# Shaping a nanobody against a DUF4440 protein

The target was a DUF4440 domain-containing protein from Chloroflexota. No experiment stands behind these structures or binding outcomes; all are predictions.

Target sequence: MNHSLEEIVHAEKQFQQAMVNNDVQALARLIHDDLVFIDVEGNVQGKRDDIESHASGAVVQTAVEFVEEPVMQLYGESAIVAVKAHVKVRLQGKPLEAFCRYLRVWLFQDERWQIISGTVRIIS

Starting nanobody: EVQLVESGGGVVQPGRSLRLSCAASGFTLSDYNMHWVRQAPGKGLEWIGNILKDGGTQYNPSLKSLVTISRDDSTNTLYLQMNSLRAEDTAIYYCARSARGGGGAGGPFNFDYWGKGTLVTVSS

Numbering is sequential along each chain, not by an antibody scheme.

At the start, binder N33, H35 and S98 hydrogen-bonded to target E41. The glycine-rich CDR3 loop laid A105 against target F37, while its P108, F109 and F111 covered a hydrophobic surface including target L91, C100 and I122. Framework residues L45 and W47 rested on target L96 and I122, respectively.

Each step made swaps in the parent sequence, the best binder up to that point.

## 1. Positions 29, 53, 99 and 105

The swaps were L to I at position 29, K to Y at 53, A to P at 99 and A to L at 105. Only A105 had steady contacts, touching target F37 and bonding through its backbone to D50.

Following these swaps, the target was predicted to be bound about as well as by the parent sequence, which was retained. L105 reached a hydrophobic pocket of target F15, I31, L35, F37 and I115, but binder G106 and N110 lost contacts. Gains and losses may have cancelled.

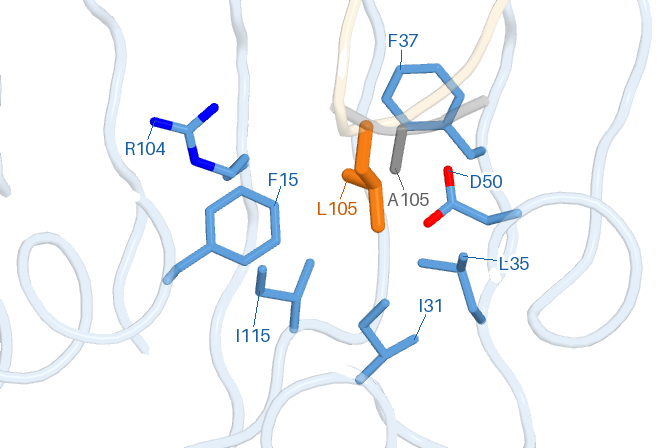
A to L at position 105 near target F15, F37 and I115, with the old side chain gray, the new orange and target residues blue. Only one of the repeated predictions is pictured each time, with dashes for its possible hydrogen bonds; only those that persist from model to model count as bonds in the text.

## 2. Position 103

The swap was G to A at position 103, where glycine grazed target Q45, S53 and V59.

Introduced into the binder, it improved predicted affinity and was kept. A103 only brushed target D39, S53 and V59, so contacts explained little. Alanine allows fewer backbone conformations than glycine and may have steadied the loop.

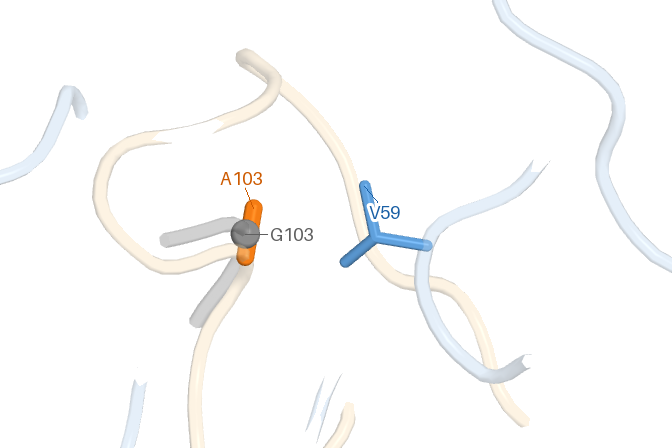
G to A at position 103, beside target V59.

## 3. Position 98

The swap was S to H at position 98, whose serine hydrogen-bonded to target E41.

Relative to the parent sequence, the variant was predicted to bind far worse and was dropped. No reliable binding arrangement emerged. A histidine ring may have been too bulky for the polar cluster around target E41.

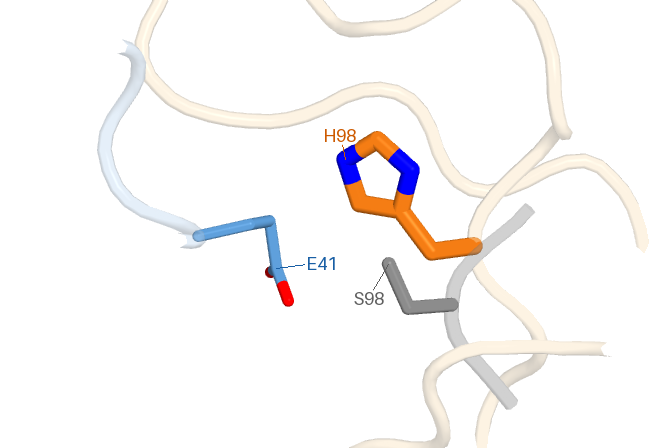
S to H at position 98, beside target E41.

## 4. Position 112

The swap was D to W at position 112, whose backbone hydrogen-bonded to target Q92.

Following it, the target was expected to be bound far more weakly, and the parent sequence stayed. The complex could not be modelled with confidence. Since the old bond used the backbone, aspartate perhaps mattered for the shape of the loop's base.

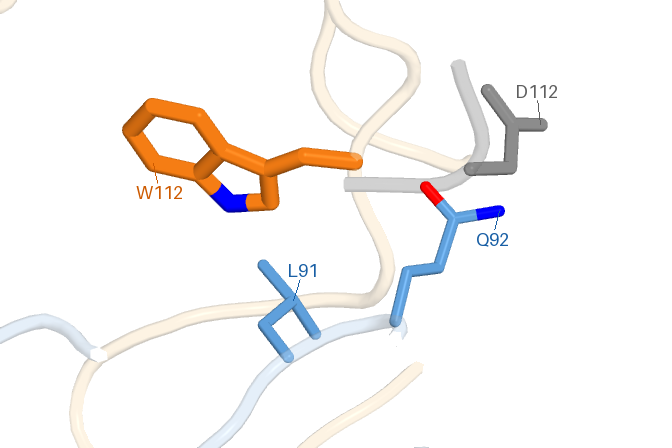
D to W at position 112, near target L91 and Q92.

## 5. Positions 98, 102, 104 and 108

This step combined S to D at position 98, G to L at 102, G to K at 104 and P to A at 108. S98 had bonded to target E41, both glycines had skimmed target D39 and Q45, and P108 had rested on target V87, C100 and I122.

Together, the swaps severely compromised predicted affinity and were discarded. No dependable pose remained. Aspartate could have repelled target E41, although no swap could be singled out.

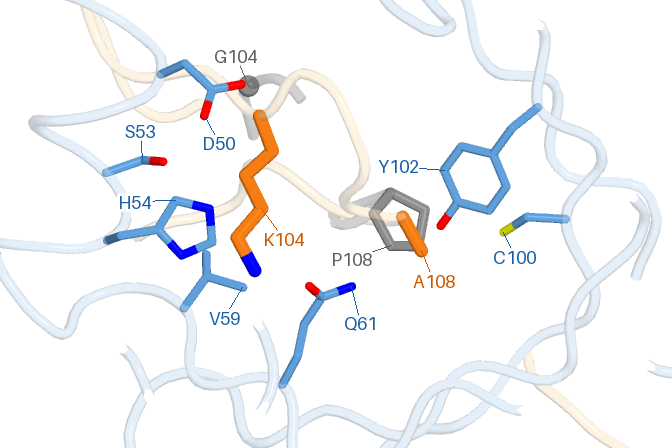
P to A at position 108 and G to K at 104, with target D50, C100 and Y102.

## 6. Position 104

The swap was G to A at position 104, which lightly touched target F37, D39, Q45 and D50.

Relative to the parent sequence, this variant was predicted to bind better and was carried forward. A104 settled against target F37 and made a backbone hydrogen bond to D50. Binder A103 also reached target F37, and binder R100 formed a salt bridge with target D49, though some other contacts lapsed. The added methyl group probably helped reseat the loop.

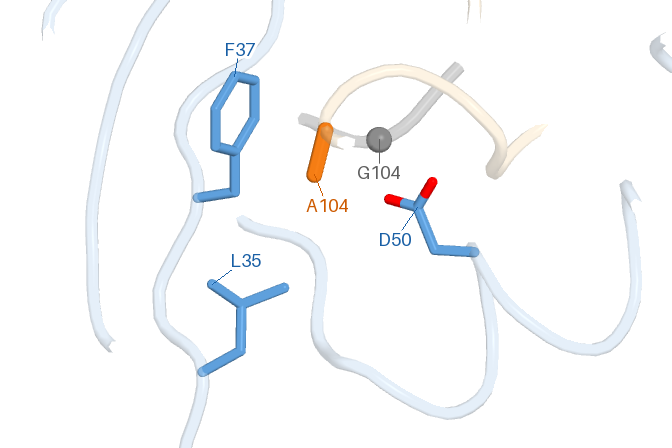
G to A at position 104 near target F37 and D50, with the old binder laid onto the new pose.

## 7. Position 101

The swap was G to K at position 101, whose backbone bonded to target Q45.

Following it, the target was predicted to be bound less well, so glycine stayed. K101 formed a salt bridge with target D49, while binder R100 lost its bonds to target D49 and V44. The lysine apparently displaced a neighbour's interaction instead of adding to it.

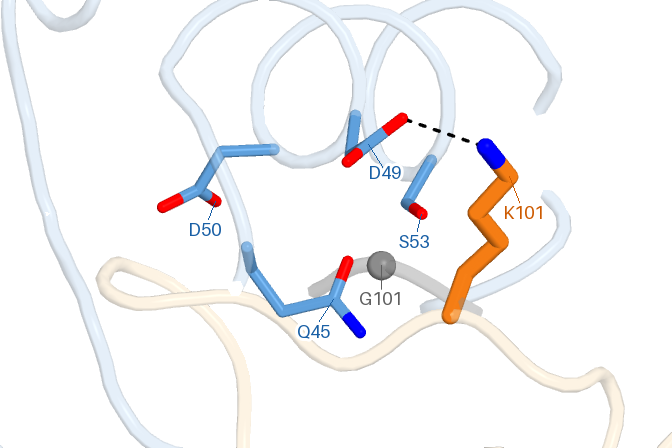
G to K at position 101, near target Q45 and D49.

## 8. Position 112

D to W at position 112 was repeated in the parent sequence carrying A104, where the aspartate only grazed target Q92.

Introduced here, it greatly compromised computed affinity and was dropped. Again the binder could not be placed reliably, consistent with a structural role for aspartate.

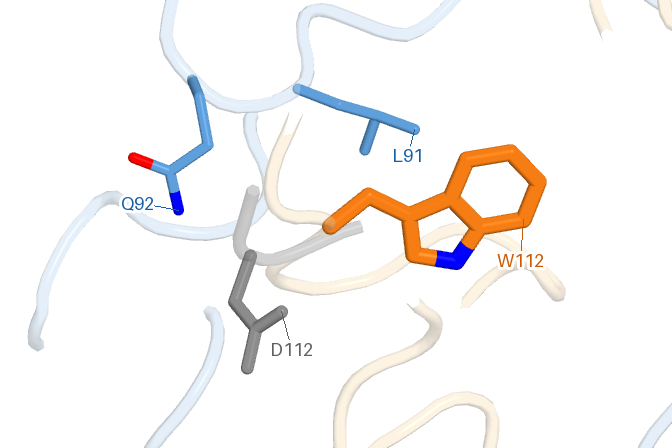
D to W at position 112 near target L91 and Q92, with the variant laid onto the earlier design's pose.

## 9. Positions 98, 107, 109 and 112

The swaps were S to G at position 98, G to Q at 107, F to N at 109 and D to T at 112. In order, the old residues had bonded to target E41, bonded to Q61, covered L96 and I122, and brushed Q92.

Relative to the parent sequence, predicted binding was far worse, and nothing was kept. There was no trustworthy structure to inspect; losing the serine hydroxyl or the aromatic ring could have contributed.

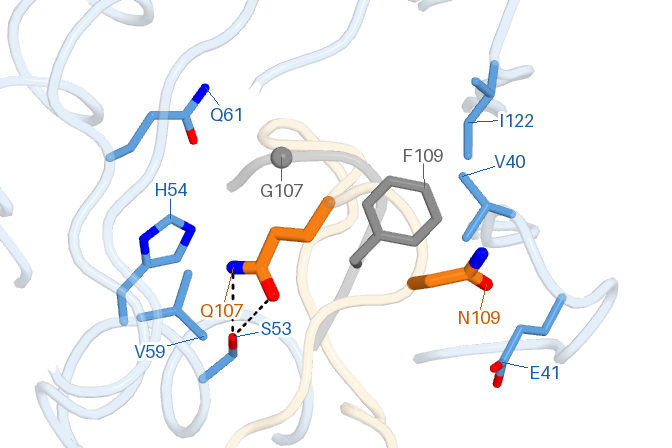
G to Q at position 107 and F to N at 109, with target V40, Q61 and I122.

## 10. Positions 103, 104, 108 and 109

This step made A to G at positions 103 and 104, P to I at 108 and F to P at 109. Both alanines had touched target F37, while P108 and F109 shared target I122.

Following these swaps, the target was expected to be bound far worse, and the parent sequence stood. The binder shifted: I108 and P109 found hydrophobic partners, but the glycines made only glancing contact and R100 lost target D49. Undoing the helpful alanines probably explained part of the decline.

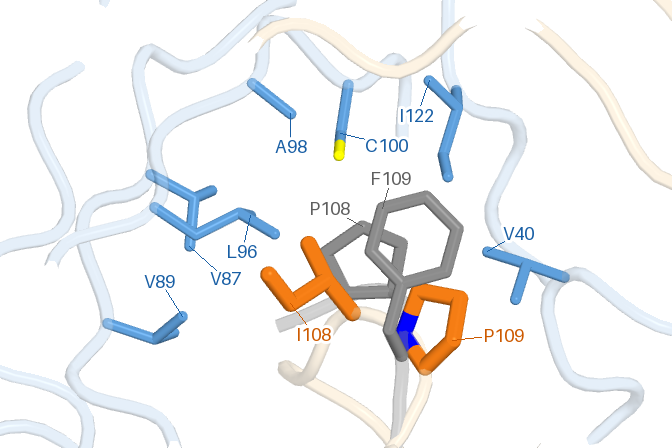
P to I at position 108 and F to P at 109, with target V40, V87, L96 and I122.

## 11. Position 108

The swap was P to L at position 108, which lay against target C100 and I122.

Introduced alone, it roughly conserved predicted affinity and was not adopted. L108 still touched target C100, while contacts elsewhere were both gained and lost. The proline ring therefore seemed dispensable.

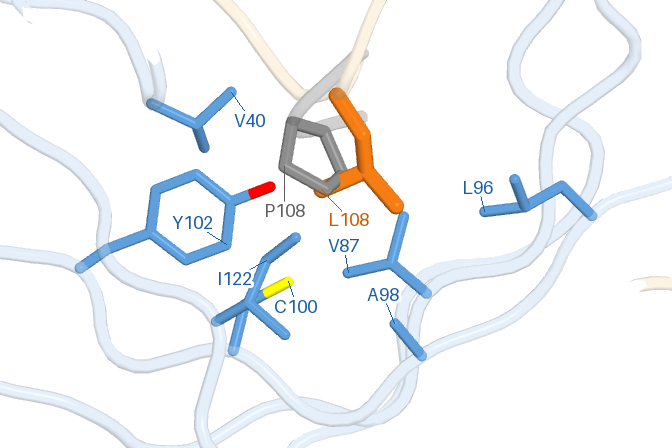
P to L at position 108, near target C100 and I122.

## 12. Positions 100, 102, 105 and 110

The swaps were R to P at position 100, G to S at 102, A to V at 105 and N to A at 110. R100 had bonded to target V44 and D49, and G102 to target S53. A105 had nestled against target F15, M19, L27 and H54, and N110 against target V59.

Relative to the parent sequence, the variant was predicted to bind far worse and was set aside. Its placement was uncertain. Proline removed the charge that paired with target D49 and may have distorted the loop, but its effect was not isolated.

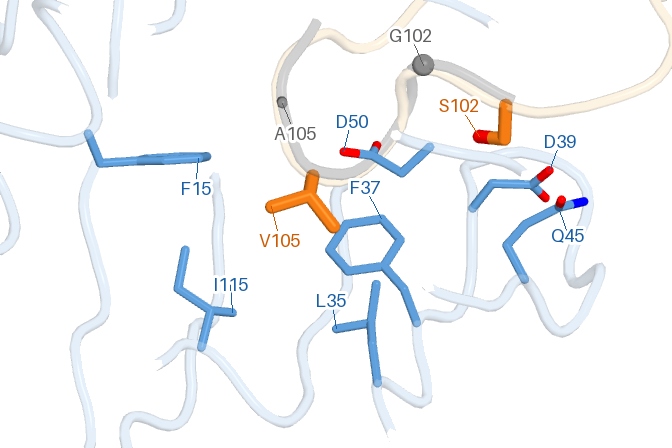
A to V at position 105 and G to S at 102, with target F15, F37 and Q45.

## 13. Positions 34, 101, 105 and 108

This step combined M to L at position 34, G to K at 101, A to M at 105 and P to L at 108. M34 had lacked steady target contact, G101 had bonded to target Q45, A105 had touched target F15, M19, L27 and H54, and P108 had met target C100 and I122.

Following these swaps, the target was predicted to be bound better, and all four entered the parent sequence. M105 occupied the pocket of target F15, I31, L35, F37 and I115. K101 formed a salt bridge with target E52, and L108 touched target C100. Pocket filling plausibly helped, since K101 alone had hurt and L108 alone had changed little. However, leucine had reached that pocket in step 1 without net gain, so credit belonged to the combination.

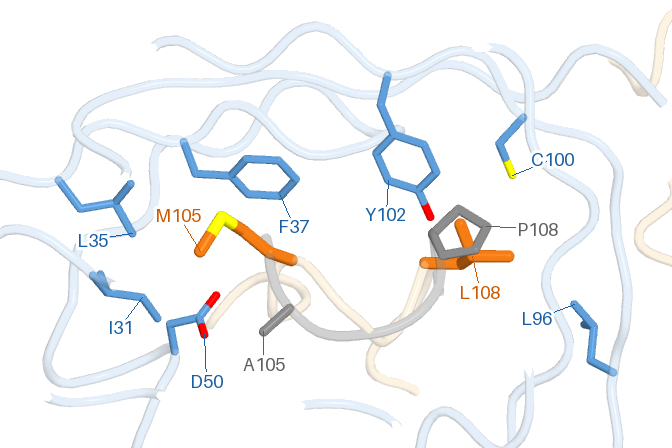
A to M at position 105 and P to L at 108, with target I31, L35, F37 and C100.

## 14. Positions 50, 105, 108 and 111

The swaps were N to S at position 50, M to R at 105, L to G at 108 and F to V at 111. In order, the old residues had grazed target E41, filled the pocket, touched target C100 and leaned on target L91.

Introduced together, they sharply compromised modelled affinity and were rejected. R105 paired with target D50 but missed I31, L35 and I115. G108 lost target C100, and V111 lost target L91. Reduced hydrophobic packing was a likely cause.

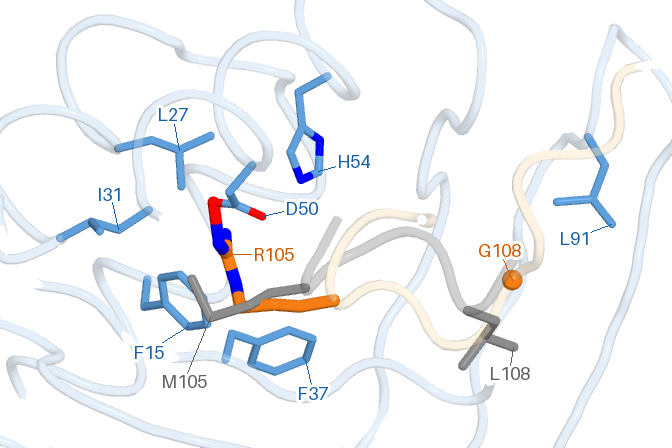
M to R at position 105 and L to G at 108, with target F15, F37, D50 and L91.

## 15. Positions 102, 107, 109 and 111

This step made G to R at position 102, G to L at 107, F to P at 109 and F to M at 111. G102 had bonded to target Q45, G107 had skimmed target V59 and V89, and both phenylalanines had pressed on target L91.

Relative to the parent sequence, expected binding was far worse, and the variant was dropped. L107 took over target C100 from binder L108, P109 lay against target E41, and backbone bonds to target D39 and Q61 vanished. Loop rearrangement and the missing aromatic rings may both have mattered.

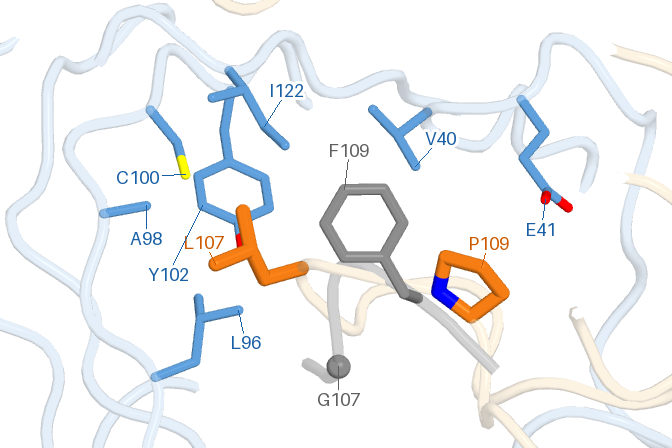
G to L at position 107 and F to P at 109, with target E41, C100 and I122.

## 16. Positions 33, 105, 106 and 107

The swaps were N to H at position 33, M to L at 105, G to S at 106 and G to L at 107. N33 had bonded to target E41 and G106 to target Q61; M105 had filled the pocket, and G107 had brushed target V59 and V89.

Following them, the target was predicted to be bound far worse, leaving the parent sequence unchanged. Yet L105 held the pocket, S106 added bonds to target D50 and H54, and L107 met target S53, H54 and V59. Contacts explained this poorly, though H33 lacked the hydrogen bond to target E41, and replacing glycines may have strained the loop.

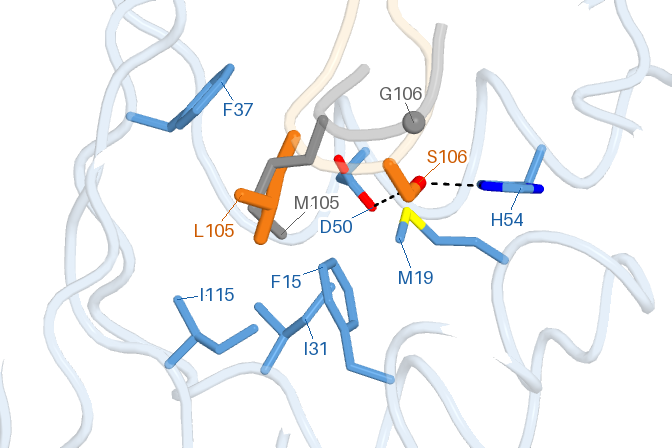
M to L at position 105 and G to S at 106, with target F15, F37, D50 and H54.

## 17. Positions 101, 103, 108 and 112

This step combined K to N at position 101, A to G at 103, L to N at 108 and D to I at 112. The old residues had, respectively, paired with target E52, bonded to D39, touched C100 and grazed Q92.

Introduced into the binder, the swaps severely compromised predicted affinity and were not kept. No convincing complex emerged. Lost charge pairing, a looser loop or poorer packing could each have contributed.

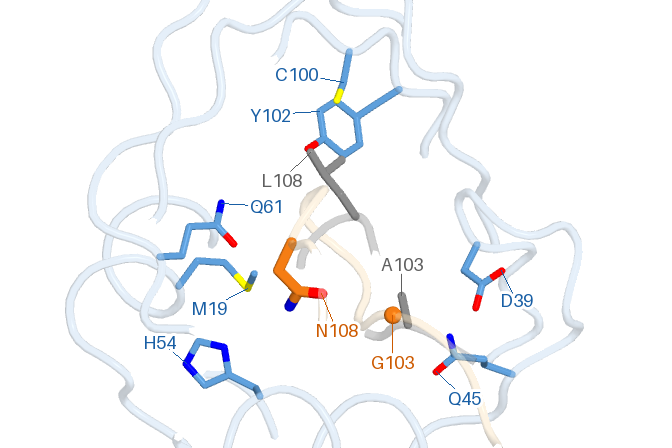
L to N at position 108 and A to G at 103, with target D39, Q45 and C100.

## What the target wants from a binder

The best design came from step 13 and was predicted to bind far better than the start, with a confidently modelled interface. It carried L34, K101, A103, A104, M105 and L108.

Final sequence: EVQLVESGGGVVQPGRSLRLSCAASGFTLSDYNLHWVRQAPGKGLEWIGNILKDGGTQYNPSLKSLVTISRDDSTNTLYLQMNSLRAEDTAIYYCARSARKGAAMGGLFNFDYWGKGTLVTVSS

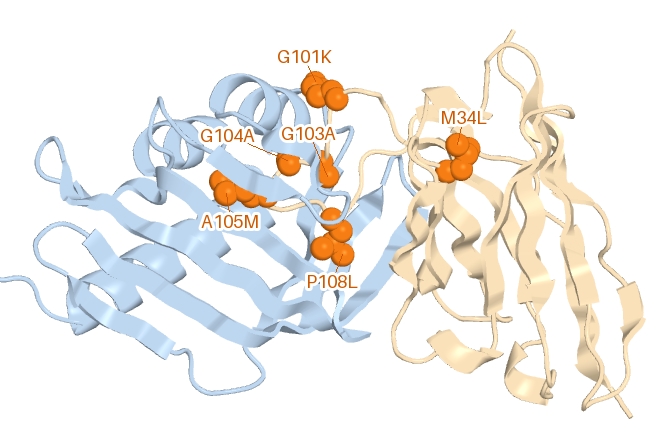
The whole final complex, with the target pale blue, the binder pale orange and side chains differing from the start as orange spheres.

The predictions favored keeping polar N33, H35 and S98 of the binder around target E41, and placing alanine at binder positions 103 and 104, the only swaps that helped individually. As a combination, they favored methionine at 105 in the hydrophobic pocket, lysine at 101 beside target D49 and E52, and leucine at 34 and 108. Aromatic binder F109 and F111 covered target L91, with framework L45, W47 and W114 extending the interface.

The predictions disfavored histidine at binder position 98, tryptophan at 112 and lysine at 101 on its own. Every variant replacing binder G102, G107, F109 or F111 also fared far worse, although always alongside other swaps. Extra contacts alone did not ensure better predicted binding; the loop apparently had to accommodate them.